Q: The target is 50S ribosomal protein L29 from Candidatus Nomurabacteria, and the binder is a nanobody.

Target sequence: MKENNNIERNTNFDFKLPKSFKSTEDAEEFGKNATQKQIEVLKTRREQLLIEFQEEMKKSRNQKAANIATQAQFCREAFEAYEKKLKSIK

Starting nanobody: QVQLQESGGGLVQTGGSLRLSCKASGRTFSDIIMAWSRQAPGKQREFVASIGARSGYPYYSGSVKGRFTVSRDNAKETVYLQMNDLKPEDSAVYYCAAVVLGPGGRFSDAKMYWGRGTQVTVSS

Predicted starting complex, target first:
Amino acid sequence: MKENNNIERNTNFDFKLPKSFKSTEDAEEFGKNATQKQIEVLKTRREQLLIEFQEEMKKSRNQKAANIATQAQFCREAFEAYEKKLKSIK
Amino acid sequence: QVQLQESGGGLVQTGGSLRLSCKASGRTFSDIIMAWSRQAPGKQREFVASIGARSGYPYYSGSVKGRFTVSRDNAKETVYLQMNDLKPEDSAVYYCAAVVLGPGGRFSDAKMYWGRGTQVTVSS
């Protein structure tokens, strides 16, 4: 369901996984409020994005490659925000 | 807007090492995602490694993982590619690339810039 549906119908309005992040601030806010399960899904998404990045660079599709690399970076920033929050909560 | 200058290429024997440098100018370096790719004659361009903005998390292609190390020095505005245990199949022109967010930092405005490349030749 989640992997093949970019709008995953989420009847639980508390948390849904965004299709993309708009900025570092957007990613960090998500990470602060994320569950561990959501972060694990983002880790998988980041790996998929990096594979796609390699393919788009191979095809010389610079705009697509730039967009994908930026989304992978934002996923990493969400991870970092989540980890910082965990340390502060203890 | 971003200018990239690679250096450090040259001729080296199999098993040897080289360190490539890429100096970026024209933007705040810490906010730039940096990558290395390479292209040998008659072959498609191939991803080598990337390093994320700010904290600098690296990522490697399978063909170079364990042999190459990407790093960044934000104070010098430079990204490095340390290449160890070089093989003839590593011979290529190596290109530095940068991904830069446009004004306002929006995802949809990201741009990719490329350097001119530096030649690496690994002899048998």

How does this design sit?

A: It lies mostly against helices. The binder's F47, M112 and W114 cover a hydrophobic patch around target F53 and M57, CDR2 reaches target Q73, R76, E77 and E80, and F107 in CDR3 pairs its backbone with that of target K22. Numbering is sequential along each chain, without an antibody scheme. The structures and binding effects, however plausible, are computed and not measured.

Q: What does D31N do?

A: It is predicted to be very harmful. Binder D31, in CDR1, has no stable contact with the target, yet removing its charge leaves no reliable pose. The contacts don't explain this.

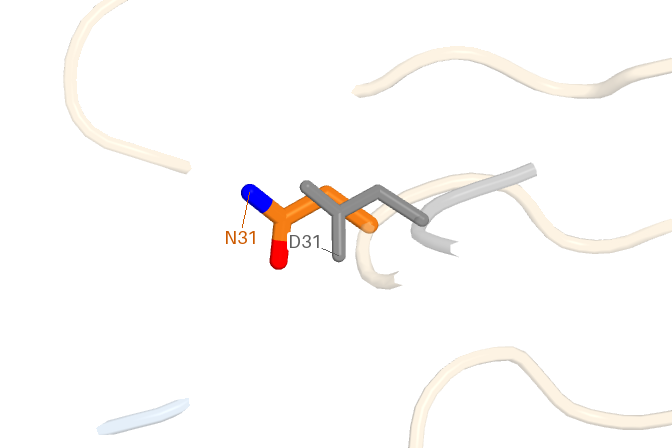
D31N, with no target residue near enough to draw; close-ups show old side chains gray, new ones orange and target residues blue. Here and below, any dashes link polar atoms that lie close in one sampled model; the text counts only contacts that most of the models share.

Q: And M112I, in CDR3?

A: Computed binding goes down sharply. The methionine rests against target F53, N62 and A65, whereas the variant cannot be placed with confidence. Branched isoleucine may fit poorly where a flexible chain lies.

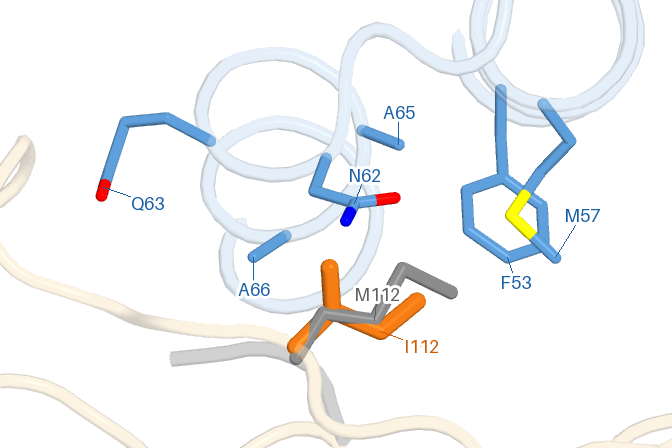
M112I beside target F53, M57, N62 and A65.

Q: What about I33P/S50G/R54L?

A: This variant scores far below the start and has no dependable pose. Beforehand, binder I33 contacts target A69 and Q73, S50 grazes target F53, and R54 bonds with target T24 and E77. Lost polar bonds or an altered backbone could be responsible, but no mutation is isolated.

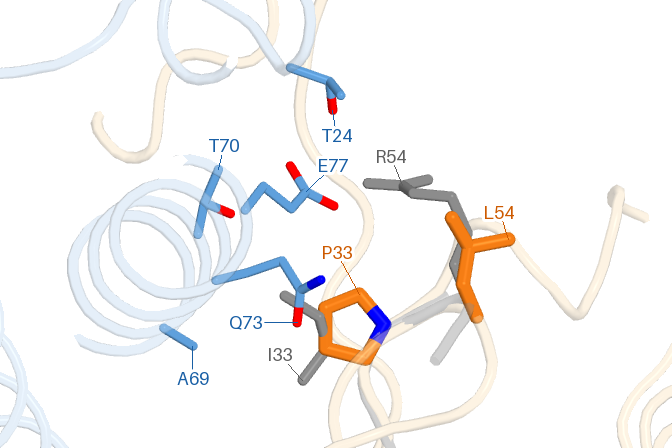
I33P and R54L laid onto the earlier pose, near target T24, A69, Q73 and E77.

Q: How does G105L fare?

A: Predicted affinity rises, and this variant becomes the template, the design that further mutations build on. The CDR3 glycine skims target K22 and S23; leucine skims F21 and K22. Binder S108 gains a backbone hydrogen bond to target Q63, while F107 leaves target T70. The benefit may come from how the loop settles.

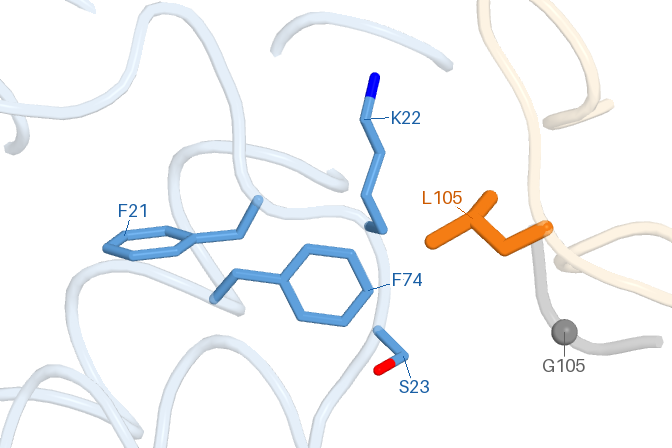
G105L with target F21, K22, S23 and F74.

Q: And L101D, in the same loop?

A: It is predicted to strengthen binding and is kept. Leucine lies against target T70 and F74, which aspartate hardly reaches. Binder V99 gains contact with target A69, and Y59 loses its packing against target Q54. These changes offer no clear reason for the gain.

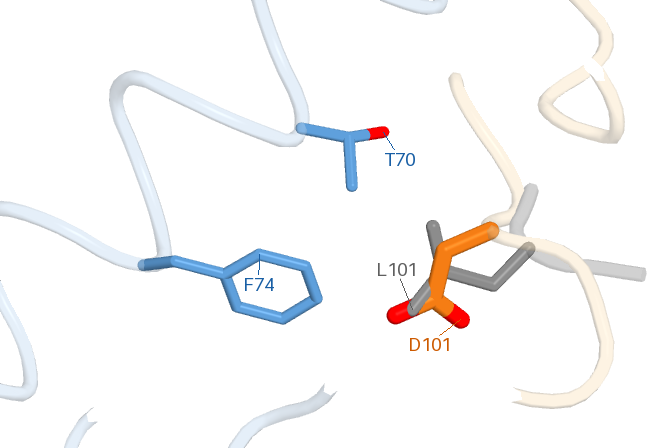
L101D beside target T70 and F74.

Q: What happens with K111D?

A: Predicted affinity falls steeply. This CDR3 lysine only brushes target A66, but the variant has no trustworthy pose. Reversing a charge near the binder's own D109 might disturb the loop.

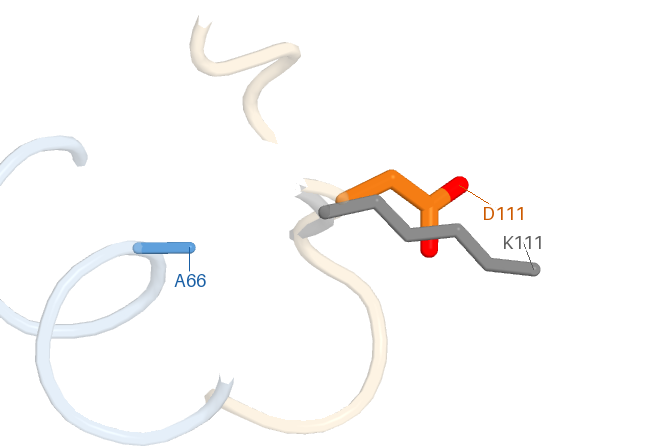
K111D laid onto the earlier pose, near target A66.

Q: What about M34A/A53D/L105T?

A: The combination is predicted to be helpful and becomes the template. In CDR2, D53 trades alanine's backbone hydrogen bond to target Q73 for salt bridges with target R46 and R76. T105 pairs backbones with target T24 and meets F74, where leucine only grazed K22. A34 lightly touches target F53, while methionine had no steady partner.

The pose also shifts: binder D31 now engages target Q73 and R76, I33 reaches target L50, and R54 lets go of target T24 and E77. An acid suits the two arginines, but the credit cannot be divided among the mutations.

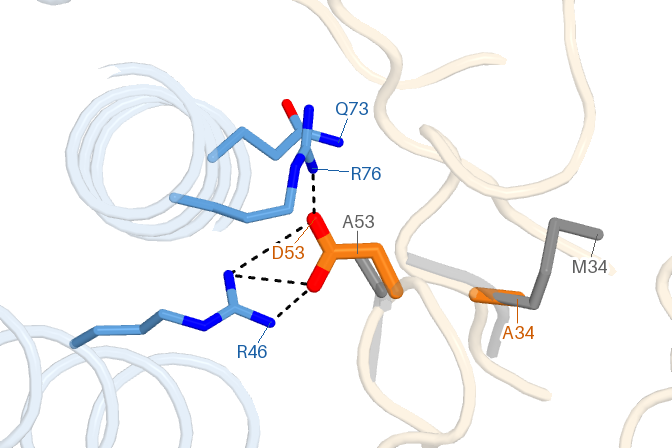
A53D and M34A with target R46, Q73 and R76, the old binder laid onto the new pose.

Q: How does D109G compare?

A: It scores below the template. The aspartate has no lasting target contact, and glycine just skims target Q63 and N67. However, binder G102, G104 and T105 lose their backbone hydrogen bonds to target T24 and E25, suggesting that D109 helps shape CDR3.

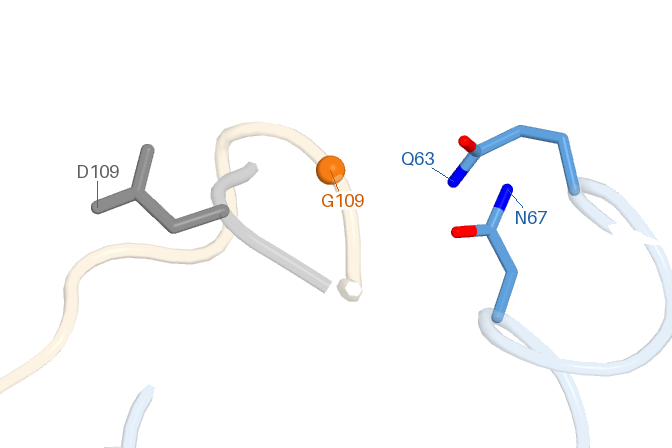
D109G near target Q63 and N67.

Q: And F107L?

A: It is predicted to be harmless, with no clear gain, so the template keeps F107. Leucine retains the backbone pairing with target K22 and the packing against K22, T70 and Q71, losing N67. The aromatic ring seems dispensable.

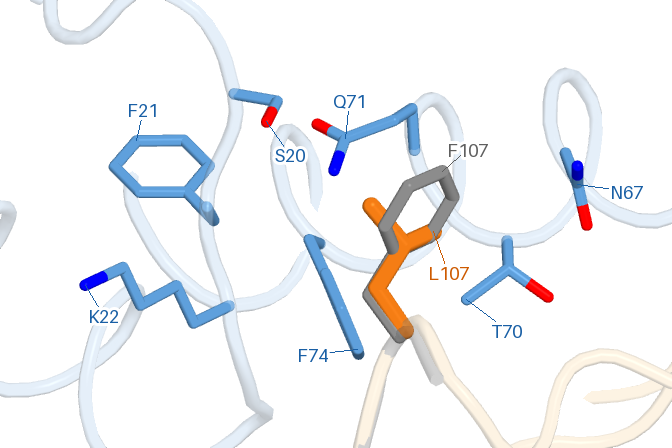
F107L among target K22, N67, T70 and Q71.

Q: What does R54K do?

A: Computed binding goes down a long way. Both side chains form a salt bridge with target E80 while lying near the like-charged R76. Elsewhere, binder D101 loses its bridge to target R76 and its contact with Q73, and R45 loses its backbone bond to target S60. The cost may be indirect.

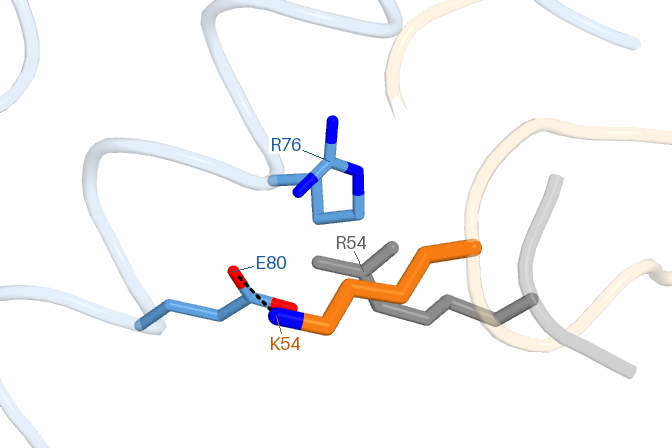
R54K beside target R76 and E80.

Q: What about M112D?

A: It is predicted to weaken binding greatly, and no convincing pose emerges. In the template, methionine nestles among target F53, M57, N62, A65 and A66. Burying a charge in this largely nonpolar patch is probably costly.

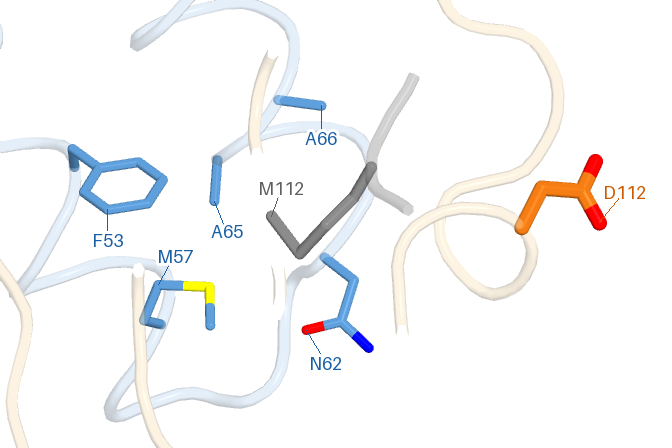
M112D laid onto the earlier pose, among target F53, M57, N62, A65 and A66.

Q: And A110D?

A: This one scores far below the template. The CDR3 alanine sits against target T70 and bonds through its backbone to Q63; with aspartate, the binder's placement is uncertain. There may be little room for a larger, charged group.

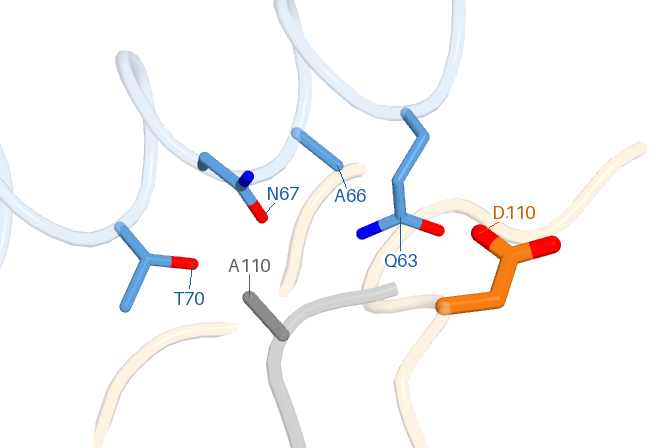
A110D laid onto the earlier pose, near target Q63, A66, N67 and T70.

Q: How does R54S fare?

A: Predicted affinity falls. Serine gives up arginine's contacts with target R76 and E80, and binder R45 again loses its bond to target S60. Yet the drop is smaller than with lysine, which keeps the E80 bridge, so charge alone cannot explain the preference for arginine.

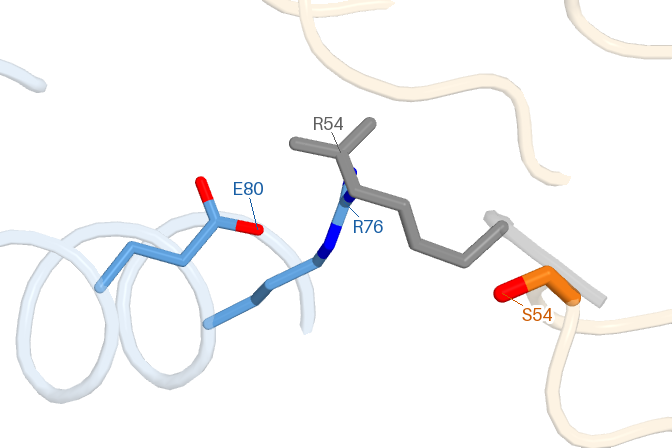
R54S with target R76 and E80.

Q: What happens with V99I?

A: It is predicted to be very harmful. Isoleucine keeps this CDR3 valine's contacts with target A66, A69 and Q73 and adds F53. Meanwhile, binder A35 loses target F53, D101 its bridge to target R76, and G104 its bond to target E25. The extra methyl group may displace its neighbours.

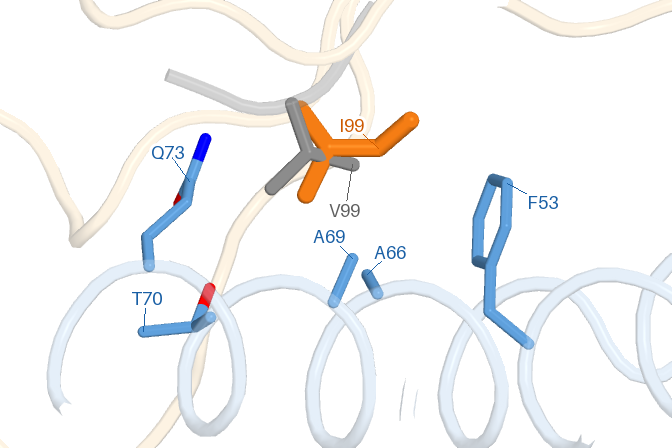
V99I among target F53, A66, A69 and Q73.

Q: And T105I?

A: Computed binding goes down. Both residues pair backbones with target T24 and lie against F74. Farther off, binder D31 loses its bridge to target R76, while S50 and Y59 lose target F53 and I51, respectively. A subtle repositioning could account for this.

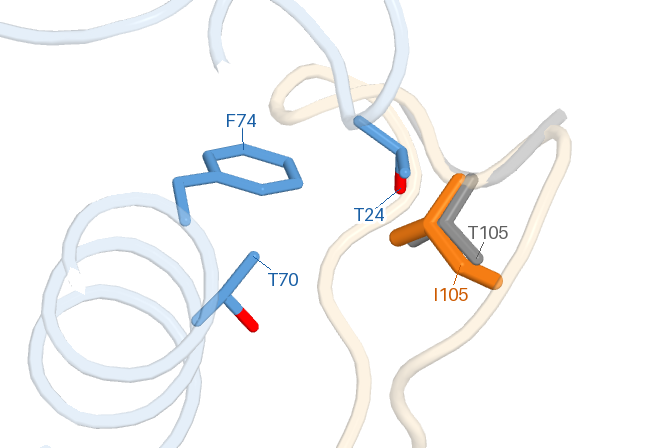
T105I beside target T24, T70 and F74.

Q: What does I33T do?

A: Predicted affinity falls sharply. Isoleucine spans target L50, F53, A69 and Q73; threonine gains a hydrogen bond to Q73 but no longer reaches L50. CDR2 adds bonds to target R46, while backbone bonds to target S60 and E25 disappear. The new polar contacts apparently cannot replace the hydrophobic fit.

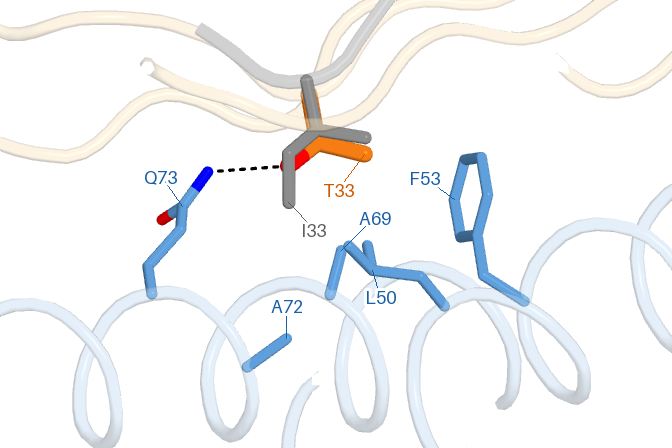
I33T among target L50, F53, A69 and Q73.

Q: What about D53G/R54K/F107I?

A: Together they are predicted to weaken binding severely, leaving no reliable pose. Glycine removes the acid that bridges target R46 and R76, and isoleucine replaces the ring lying against target K22, N67, T70 and Q71. R54K is very unfavorable alone, so the share of the other two is unknown.

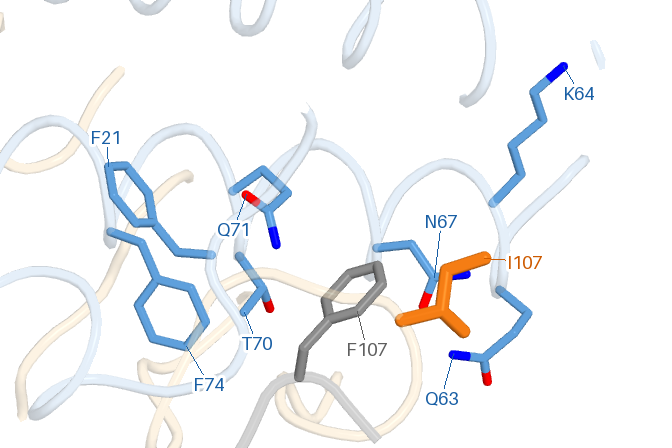
F107I laid onto the earlier pose, near target F21, N67, T70 and Q71.

Q: How does D31G compare?

A: It scores far below the template, with no settled placement. Binder D31 has a backbone bond to target Q73 and a salt bridge to R76, despite the nearby target E77. Losing that bridge may matter, but D31N is also costly in a design without it, so aspartate may support CDR1 itself.

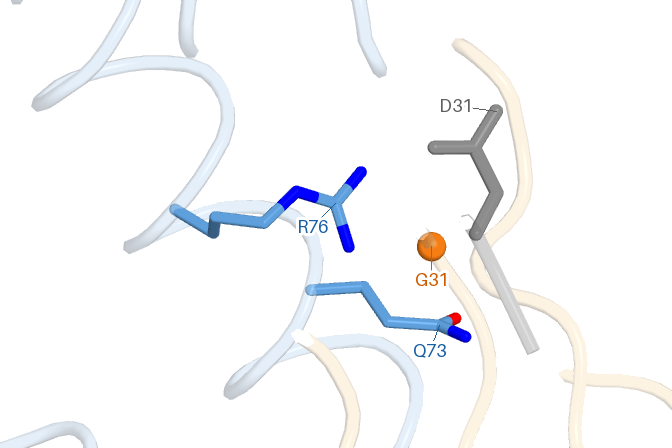
D31G laid onto the earlier pose, beside target Q73 and R76.

Q: And S30G/D53N/D101N?

A: Computed binding goes down steeply, and the pose becomes uncertain. Binder S30 has no steady partner, but D53 bridges target R46 and R76, and D101 also bridges R76. Neutralizing both acids is a plausible cause, though no mutation is tested separately.

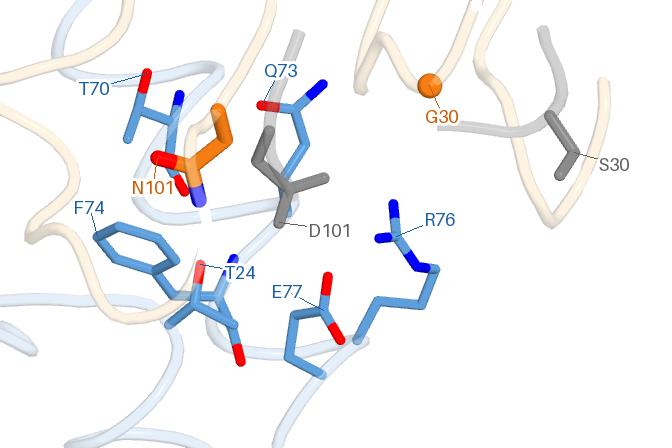
D101N and S30G laid onto the earlier pose, near target Q73, R76 and E77.

Q: Which design is best overall?

A: The one carrying M34A/A53D/L101D/G105T relative to the start. It scores far above the starting nanobody, and its interface is predicted with confidence.

Final sequence: QVQLQESGGGLVQTGGSLRLSCKASGRTFSDIIAAWSRQAPGKQREFVASIGDRSGYPYYSGSVKGRFTVSRDNAKETVYLQMNDLKPEDSAVYYCAAVVDGPGTRFSDAKMYWGRGTQVTVSS

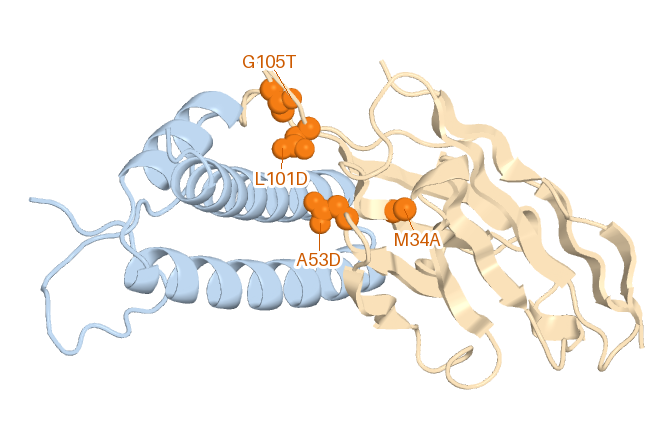
The final complex, target pale blue and binder pale orange, with side chains that differ from the start as orange spheres.

Q: What does this target want from a binder?

A: The predictions favor a closely fitted hydrophobic center, with binder I33, V99 and M112 over target L50, F53, M57, A66 and A69, flanked by framework F47 and W114. Beside it, they favor acids at binder positions 31, 53 and 101 around target R76, with D53 also reaching target R46, and arginine at 54 facing target E80.

CDR3 should offer its backbone to target K22, T24, E25 and Q63. In that loop, threonine is favored over isoleucine at 105, aspartate over glycine at 109, and either phenylalanine or leucine serves at 107.

The predictions argue against aspartate at binder positions 110 to 112, threonine at 33, and removing the acids around target R76. Even conservative swaps such as R54K, V99I and M112I carry large predicted costs.